Sequence variants of a minibinder against excinuclease Cho

The target, excinuclease Cho from Oxalobacteraceae: MQTRITSVGLLVKAGPDDKFKYPHHIDRASLDALPAKPGIYIFRDEQDRPLYVGKSVSIRTRVLSHLRTPEEARMLRQSRYVEYRRTAGEIGALLLEARLIKEMQPLHNKKLRRTREMCSLHLLPEAGAVPEIVYAREHDFACTTDLYGLFATRKAALEKLREIVDAERLCPAMAGLETLTRGRACFARQIARCLGACVGEESAQDHHRRLHAALDAMRVVAWPYAGPMGIVEECDGWMQTHVIDRWFYLGSIDHAENATQLKRPTRRAFDIDTYKILVKPIMRRELRIEPVAFSIKK

The starting design, a 71-residue minibinder: MTQNEQIFDIMARNIQAMESQDLEEVRKLKAEVQALIAETDDEAYRTQLEQKLFEIEVLEGGVEKRQRAAQ

Co-folded model of the target and the binder:
Amino acid sequence: MQTRITSVGLLVKAGPDDKFKYPHHIDRASLDALPAKPGIYIFRDEQDRPLYVGKSVSIRTRVLSHLRTPEEARMLRQSRYVEYRRTAGEIGALLLEARLIKEMQPLHNKKLRRTREMCSLHLLPEAGAVPEIVYAREHDFACTTDLYGLFATRKAALEKLREIVDAERLCPAMAGLETLTRGRACFARQIARCLGACVGEESAQDHHRRLHAALDAMRVVAWPYAGPMGIVEECDGWMQTHVIDRWFYLGSIDHAENATQLKRPTRRAFDIDTYKILVKPIMRRELRIEPVAFSIKK
Amino acid sequence: MTQNEQIFDIMARNIQAMESQDLEEVRKLKAEVQALIAETDDEAYRTQLEQKLFEIEVLEGGVEKRQRAAQ
Repeated sequence: MQTRITSVGLLVKAGPDDKFKYPHHIDRASLDALPAKPGIYIFRDEQDRPLYVGKSVSIRTRVLSHLRTPEEARMLRQSRYVEYRRTAGEIGALLLEARLIKEMQPLHNKKLRRTREMCSLHLLPEAGAVPEIVYAREHDFACTTDLYGLFATRKAALEKLREIVDAERLCPAMAGLETLTRGRACFARQIARCLGACVGEESAQDHHRRLHAALDAMRVVAWPYAGPMGIVEECDGWMQTHVIDRWFYLGSIDHAENATQLKRPTRRAFDIDTYKILVKPIMRRELRIEPVAFSIKK
Repeated sequence: MTQNEQIFDIMARNIQAMESQDLEEVRKLKAEVQALIAETDDEAYRTQLEQKLFEIEVLEGGVEKRQRAAQ
């Protein structure tokens, strides 16, 4: 994209920054120090409280864009300066941003959902298996196969399962959403909304295959490595390694001697943010990823 | 290729085939996993391969259904 929006909404090509009008209440030196490099930035108020954390492949460009965004006026009026931290690439910026939002709880970031209720649908491959709700507090999702979906609550999981069952004309009883009265069809079959697995009109084996196929797009990928892995990014000769184990982001280092700064979480629910950042790039083989050659503190 | 590297390769190819909806690749992968199951004497490895075969078979059925619906 060659065009940027100015502070009054005018479209301009990327060019001289000195035509941009800076807000007088935000420390100009902090804005002038911003690099056109990947990383995160933090808007802070006069009392050094974090107002907003963001990430970009170009910190400077993104922060200046915020200053031109009228919808963000409330955050900007509170802002007094901007801090930043470079990363060697976009992956590091994504991981660090997610960590900082959770740690700092900035006033103007959407609050990340942190629930002990996180759950998934567990459906064994054997015919006749029924989806069961399992919780991240009780099961290591990074090491468990046959999980479908990641949900904040049991209610959300059941609503999604019902939606899928209805859309695919699956049997609610064989999907665990109803208990049958002996010898009677489920309500969905009585109104011709399913194919009748509960009464033998569809074989249990065919129903089971269709159920797995309907859930397959939501399949949770178990951690695909035997141990911790380092994702390597490089910018202008600077190499940074992001250490991941069983989908947990343990931290980023640029020298092996700094491995003592890496920390395993004290409670192991499931690192959904790291999973969502990394699962596609890892499985598409788009990342430089290497085994970790050093010990990681337990 | 180690057994762990083979399992990762199978997982990655299955996910990539799901994204591309490439039925030919799914069937190729299925045949390769079936051959590996037939060749191995390692029961733990065979169990992993059988789980991957199940996942591939589910994908195969889903892609076939979607391609039929698009005709």

The site on the target has two parts. Binder helix 1 lies across a largely nonpolar patch formed by V221, P224, I282 and M283, with R284 and R285 at its edge. Binder helix 3 meets the target helix carrying H212, A213 and D216, along with loop residues P125, T145, D146 and R219. All structures and binding outcomes here are computed from models of the complex, and none is measured. Each trial makes one substitution in the best design so far.

Trial 1. E19→V replaces a helix 1 glutamate that forms a salt bridge with the target's R284. Predicted binding is much weaker. The variant has no reliable placement on the target, plausibly because a short, uncharged valine cannot pair with the arginine.

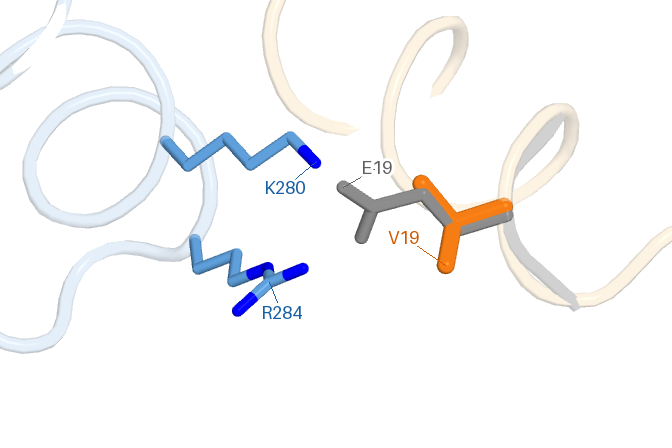
E19→V overlaid on the earlier pose, with the old side chain gray, the new one orange, and target residues K280 and R284 blue. Each close-up shows one of several predicted models, with close polar atoms joined by dashes; the description keeps to bonds found in a majority of the models.

Trial 2. D9→E lengthens the helix 1 aspartate that pairs with the target's R285. This variant comes out behind in the prediction. Glutamate still makes the salt bridge, so the contacts do not explain the difference, though a more flexible side chain may cost more to hold in place.

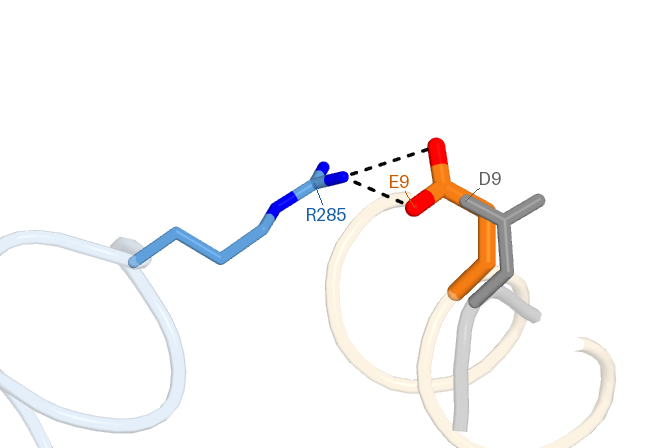
D9→E beside target residue R285.

Trial 3. M11→V changes a helix 1 methionine that rests against the target's P224 and M283. The substitution is predicted to be deleterious. Valine keeps the contact with M283 but loses P224, which suggests that it takes methionine's reach to span this nonpolar surface.

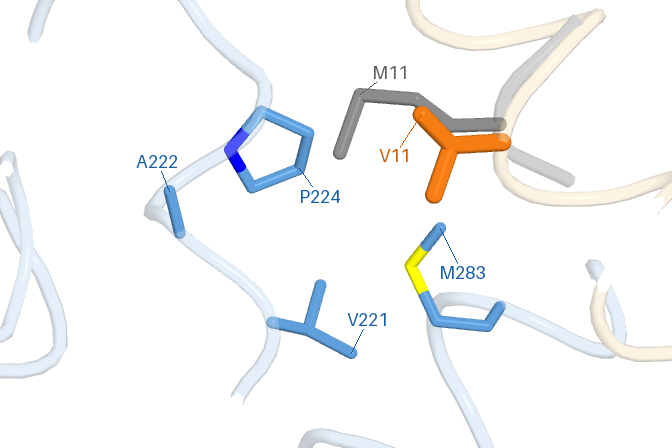
M11→V with target residues V221, A222, P224 and M283.

Trial 4. A12→R puts arginine where a helix 1 alanine sits against the target's M283. The variant is expected to be a much weaker binder, and no convincing complex emerges. A long, positive side chain probably lacks room here and may also be repelled by the target's nearby R285.

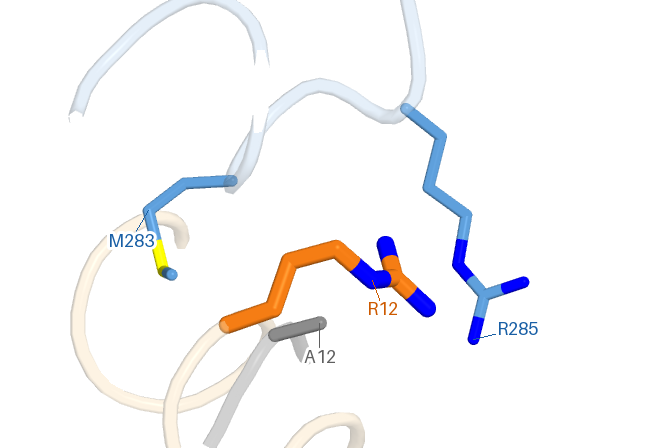
A12→R near target residues M283 and R285.

Trial 5. L59→K alters a helix 3 leucine that only grazes the target's D216. Predicted binding is far weaker, and the binder's position becomes uncertain. So slight a contact does not account for this. Leucine may instead support the packing of the binder's own helices, a job poorly suited to charged lysine.

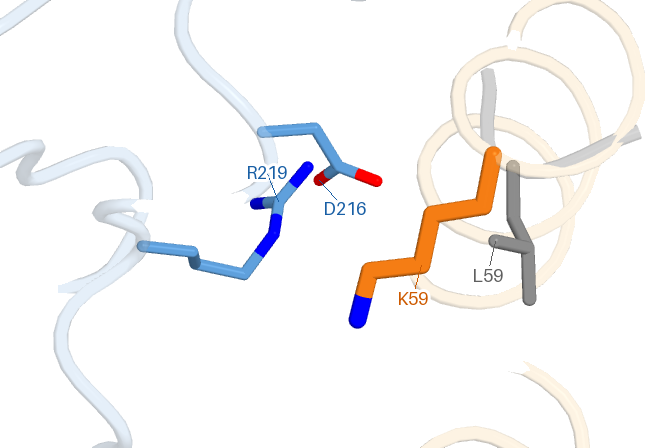
L59→K overlaid on the earlier pose, with target residues D216 and R219.

Trial 6. E55→L replaces a helix 3 glutamate that lies against the target's R219 and forms a salt bridge with it, while sitting close to the like charge of D146. The substitution is predicted to be about neutral and is not kept. The binder shifts, and leucine settles on the target's A213 and D216. Binder F8 gains V221 and F54 trades P125 for R209, but Q16 loses its hydrogen bond to M283, M18 leaves D216, and K52 approaches the positive R219. These gains and losses appear to cancel.

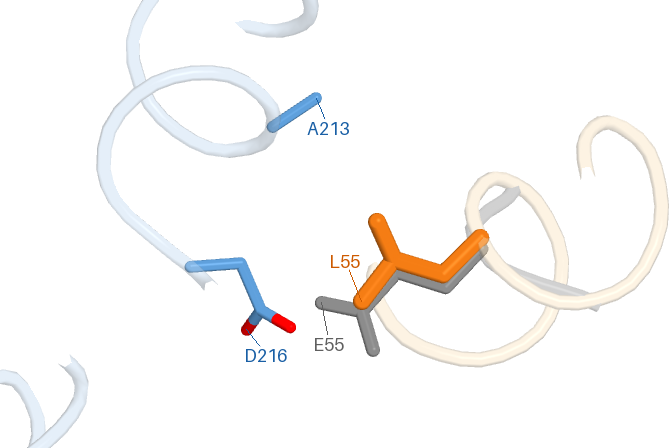
E55→L with target residues A213 and D216, the old binder overlaid on the new pose.

Trial 7. D9→Q puts a neutral amide in place of the binder's acidic partner for target R285. The variant comes out far behind in the prediction, without a well-defined binding mode. Since glutamate costs less at this position, the negative charge seems to matter most, with aspartate's shorter length a further advantage.

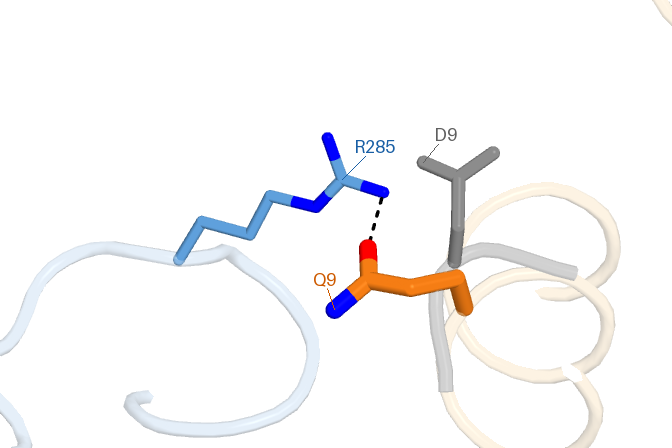
D9→Q beside target residue R285.

Trial 8. Q16→D changes the helix 1 glutamine that hydrogen bonds to the backbone of the target's M283. The design is predicted to bind much more weakly and cannot be placed with confidence. A likely reason is that aspartate is shorter and cannot donate a hydrogen bond to a backbone carbonyl as glutamine can.

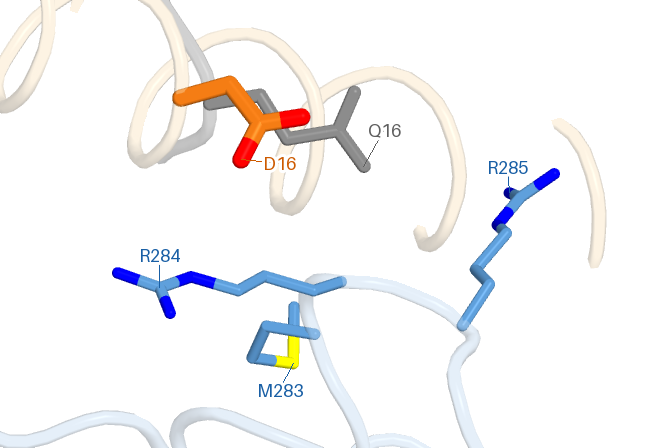
Q16→D with target residues M283, R284 and R285.

Trial 9. N4→Q adds a methylene group to a helix 1 asparagine that just brushes the target's A226. Predicted binding is stronger, and this becomes the best design so far. Glutamine hydrogen bonds to the backbone of the target's P224, so the extra length apparently brings the same amide chemistry within reach of the loop.

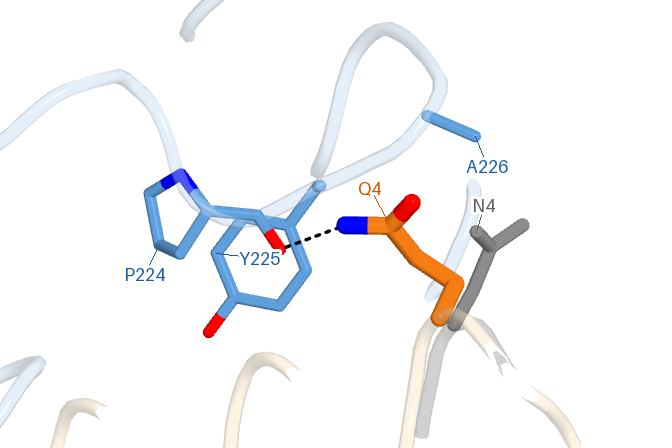
N4→Q with target residues P224, Y225 and A226.

Trial 10. F8→W enlarges a helix 1 ring nestled among the target's P224, Y225, I282, M283 and R285. The substitution is predicted to be strongly deleterious. The modelled complex is too uncertain to show new contacts, but tryptophan may simply be too bulky for a hollow that phenylalanine already fills.

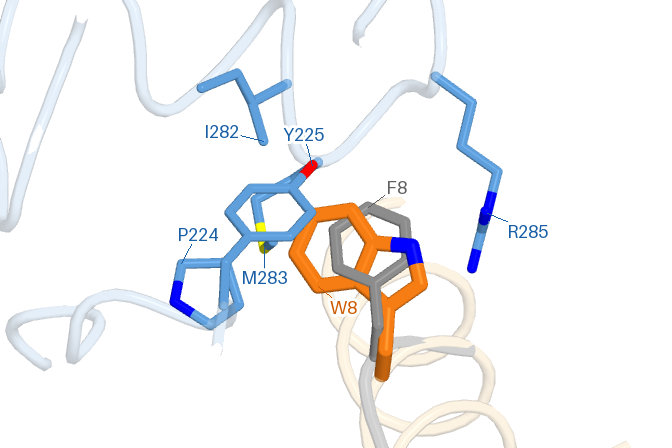
F8→W among target residues P224, Y225, I282, M283 and R285.

Trial 11. G61→T adds a side chain at a helix 3 position with no consistent target contact. The variant is predicted to bind more tightly, so T61 is carried forward with Q4. Threonine lies against the target's R209 and A213. Binder E57 also gains a salt bridge to R209, and binder K65 no longer sits near the like charge of the target's R210. Added packing and better charge pairing probably both help, and replacing glycine may steady the helix.

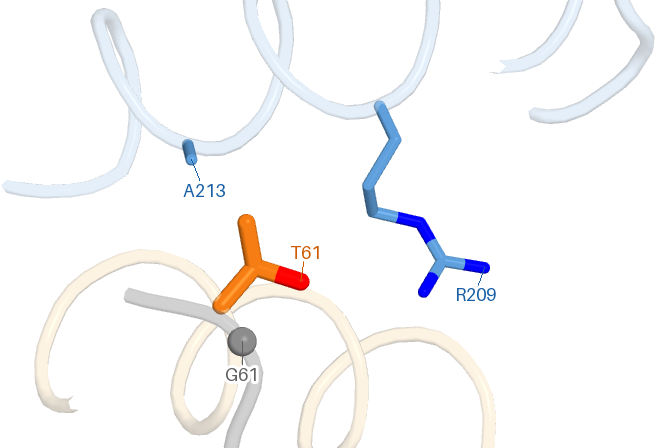
G61→T with target residues R209 and A213.

Trial 12. Q51→N shortens a helix 3 glutamine that, in the best design so far, touches the target's T145 and hydrogen bonds to D146. The result is expected to be a weaker binder. Asparagine makes no lasting contact with the target, presumably because its amide falls short of the loop.

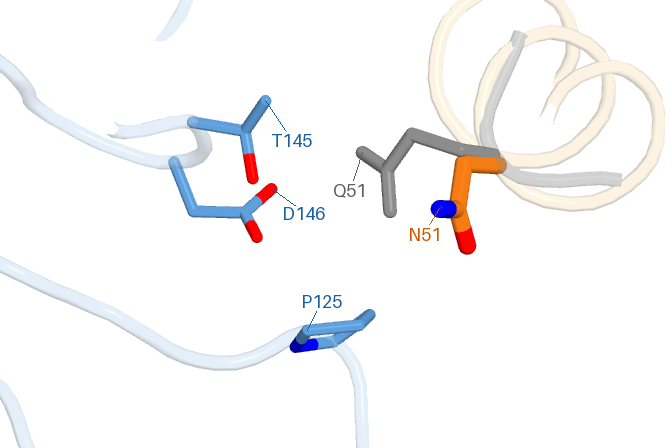
Q51→N with target residues P125, T145 and D146.

Trial 13. E55→D shortens the binder glutamate that pairs with the target's R219 near D146. Predicted binding is weaker. Aspartate keeps the salt bridge and the same neighbors, while binder Q51 loses its contact with T145. The shorter acid may pull helix 3 out of position to reach R219. Given leucine's neutral result, overall fit seems to count for more here than the salt bridge alone.

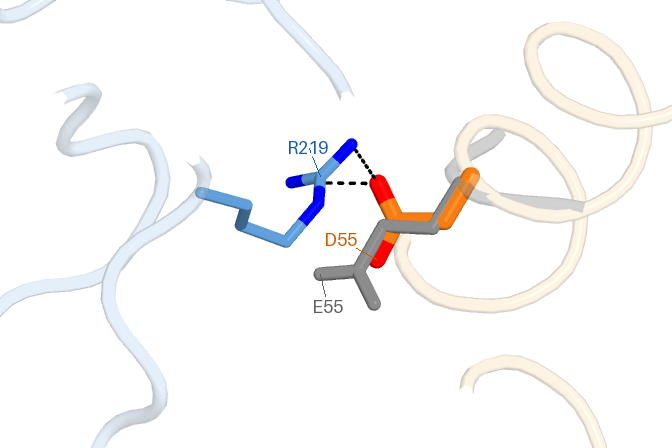
E55→D beside target residue R219.

Trial 14. I15→R replaces a helix 1 isoleucine seated on the target's V221 and M283. The variant comes out far behind in the prediction. The binder adopts a different pose, with arginine touching the target's P125 and forming a salt bridge to D146. The nonpolar patch probably cannot accommodate a buried charge, and the new salt bridge does not appear to compensate.

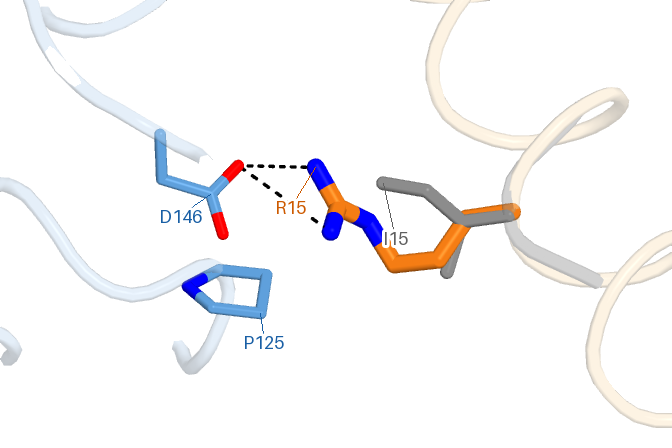
I15→R with target residues P125 and D146, the old binder overlaid on the new pose.

Trial 15. F8→W is now made in the design carrying both Q4 and T61, where phenylalanine still contacts the target's P224, Y225, I282, M283 and R285. Predicted binding is again much weaker. Tryptophan keeps P224, I282 and M283 but loses Y225 and R285. The binder also gives up the Q4 hydrogen bond, the Q51 contact with T145 and the E57 salt bridge, suggesting that the larger ring disturbs the seating of both helices.

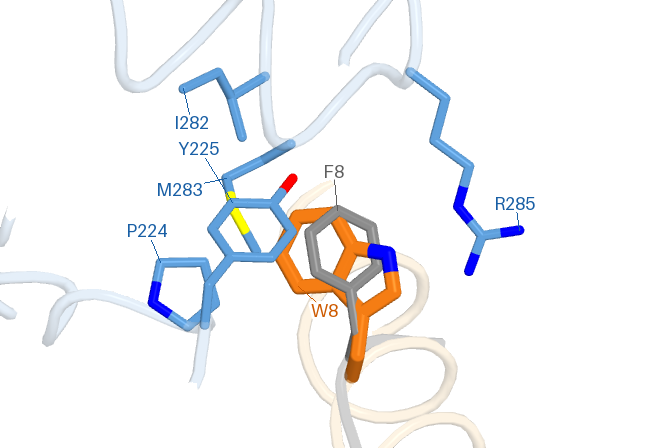
F8→W with target residues P224, Y225, I282, M283 and R285.

Trial 16. I15→F puts an aromatic ring in place of the binder isoleucine that covers the target's V221 and M283. The design comes out ahead in the prediction, and the substitution is kept. Phenylalanine retains both contacts and extends to the target's K280, while binder A12 and Q16 gain contacts with R285 and R284, respectively. A larger side chain that stays nonpolar likely fills this patch more completely.

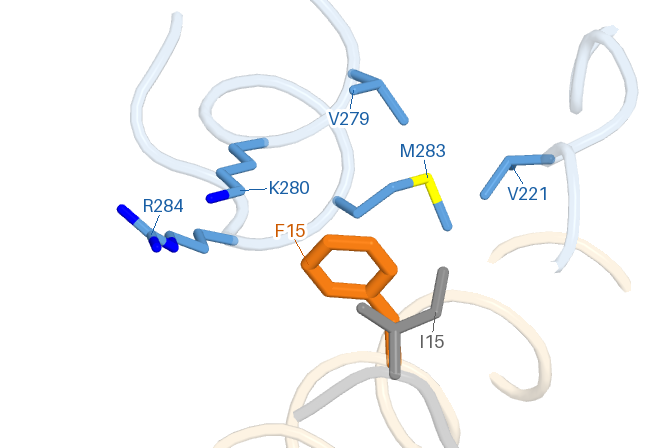
I15→F with target residues V221, V279, K280, M283 and R284.

The best design overall carries N4→Q + G61→T + I15→F and is predicted to bind much more tightly than the starting design.

Its sequence: MTQQEQIFDIMARNFQAMESQDLEEVRKLKAEVQALIAETDDEAYRTQLEQKLFEIEVLETGVEKRQRAAQ

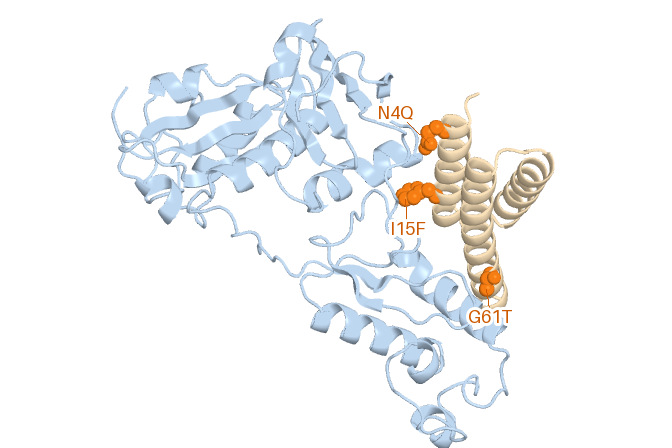
The whole final complex, with the target pale blue, the binder pale orange, and the side chains that differ from the start as orange spheres.

Against this target, the predictions favor a closely fitted nonpolar face on binder helix 1, covering the target's V221, P224, I282 and M283. That means phenylalanine at 8 and 15, a long methionine at 11 and a small alanine at 12. Around this core, they favor glutamines at 4 and 16 that reach the target's backbone, and the acids D9 and E19 opposite the target's R285 and R284.

On binder helix 3, F54 and V58 rest on the target helix around H212, though neither is varied. The predictions favor threonine over glycine at 61, glutamine's reach at 51 and leucine over lysine at 59, while 55 accepts glutamate or leucine about equally. The changes to avoid, by these predictions, are arginine at 12 or 15, tryptophan at 8, aspartate at 16, lysine at 59 and loss of the acid at 9 or 19. Lengthening D9 or shortening M11, Q51 or E55 within the same chemical class carries a smaller but clear predicted cost.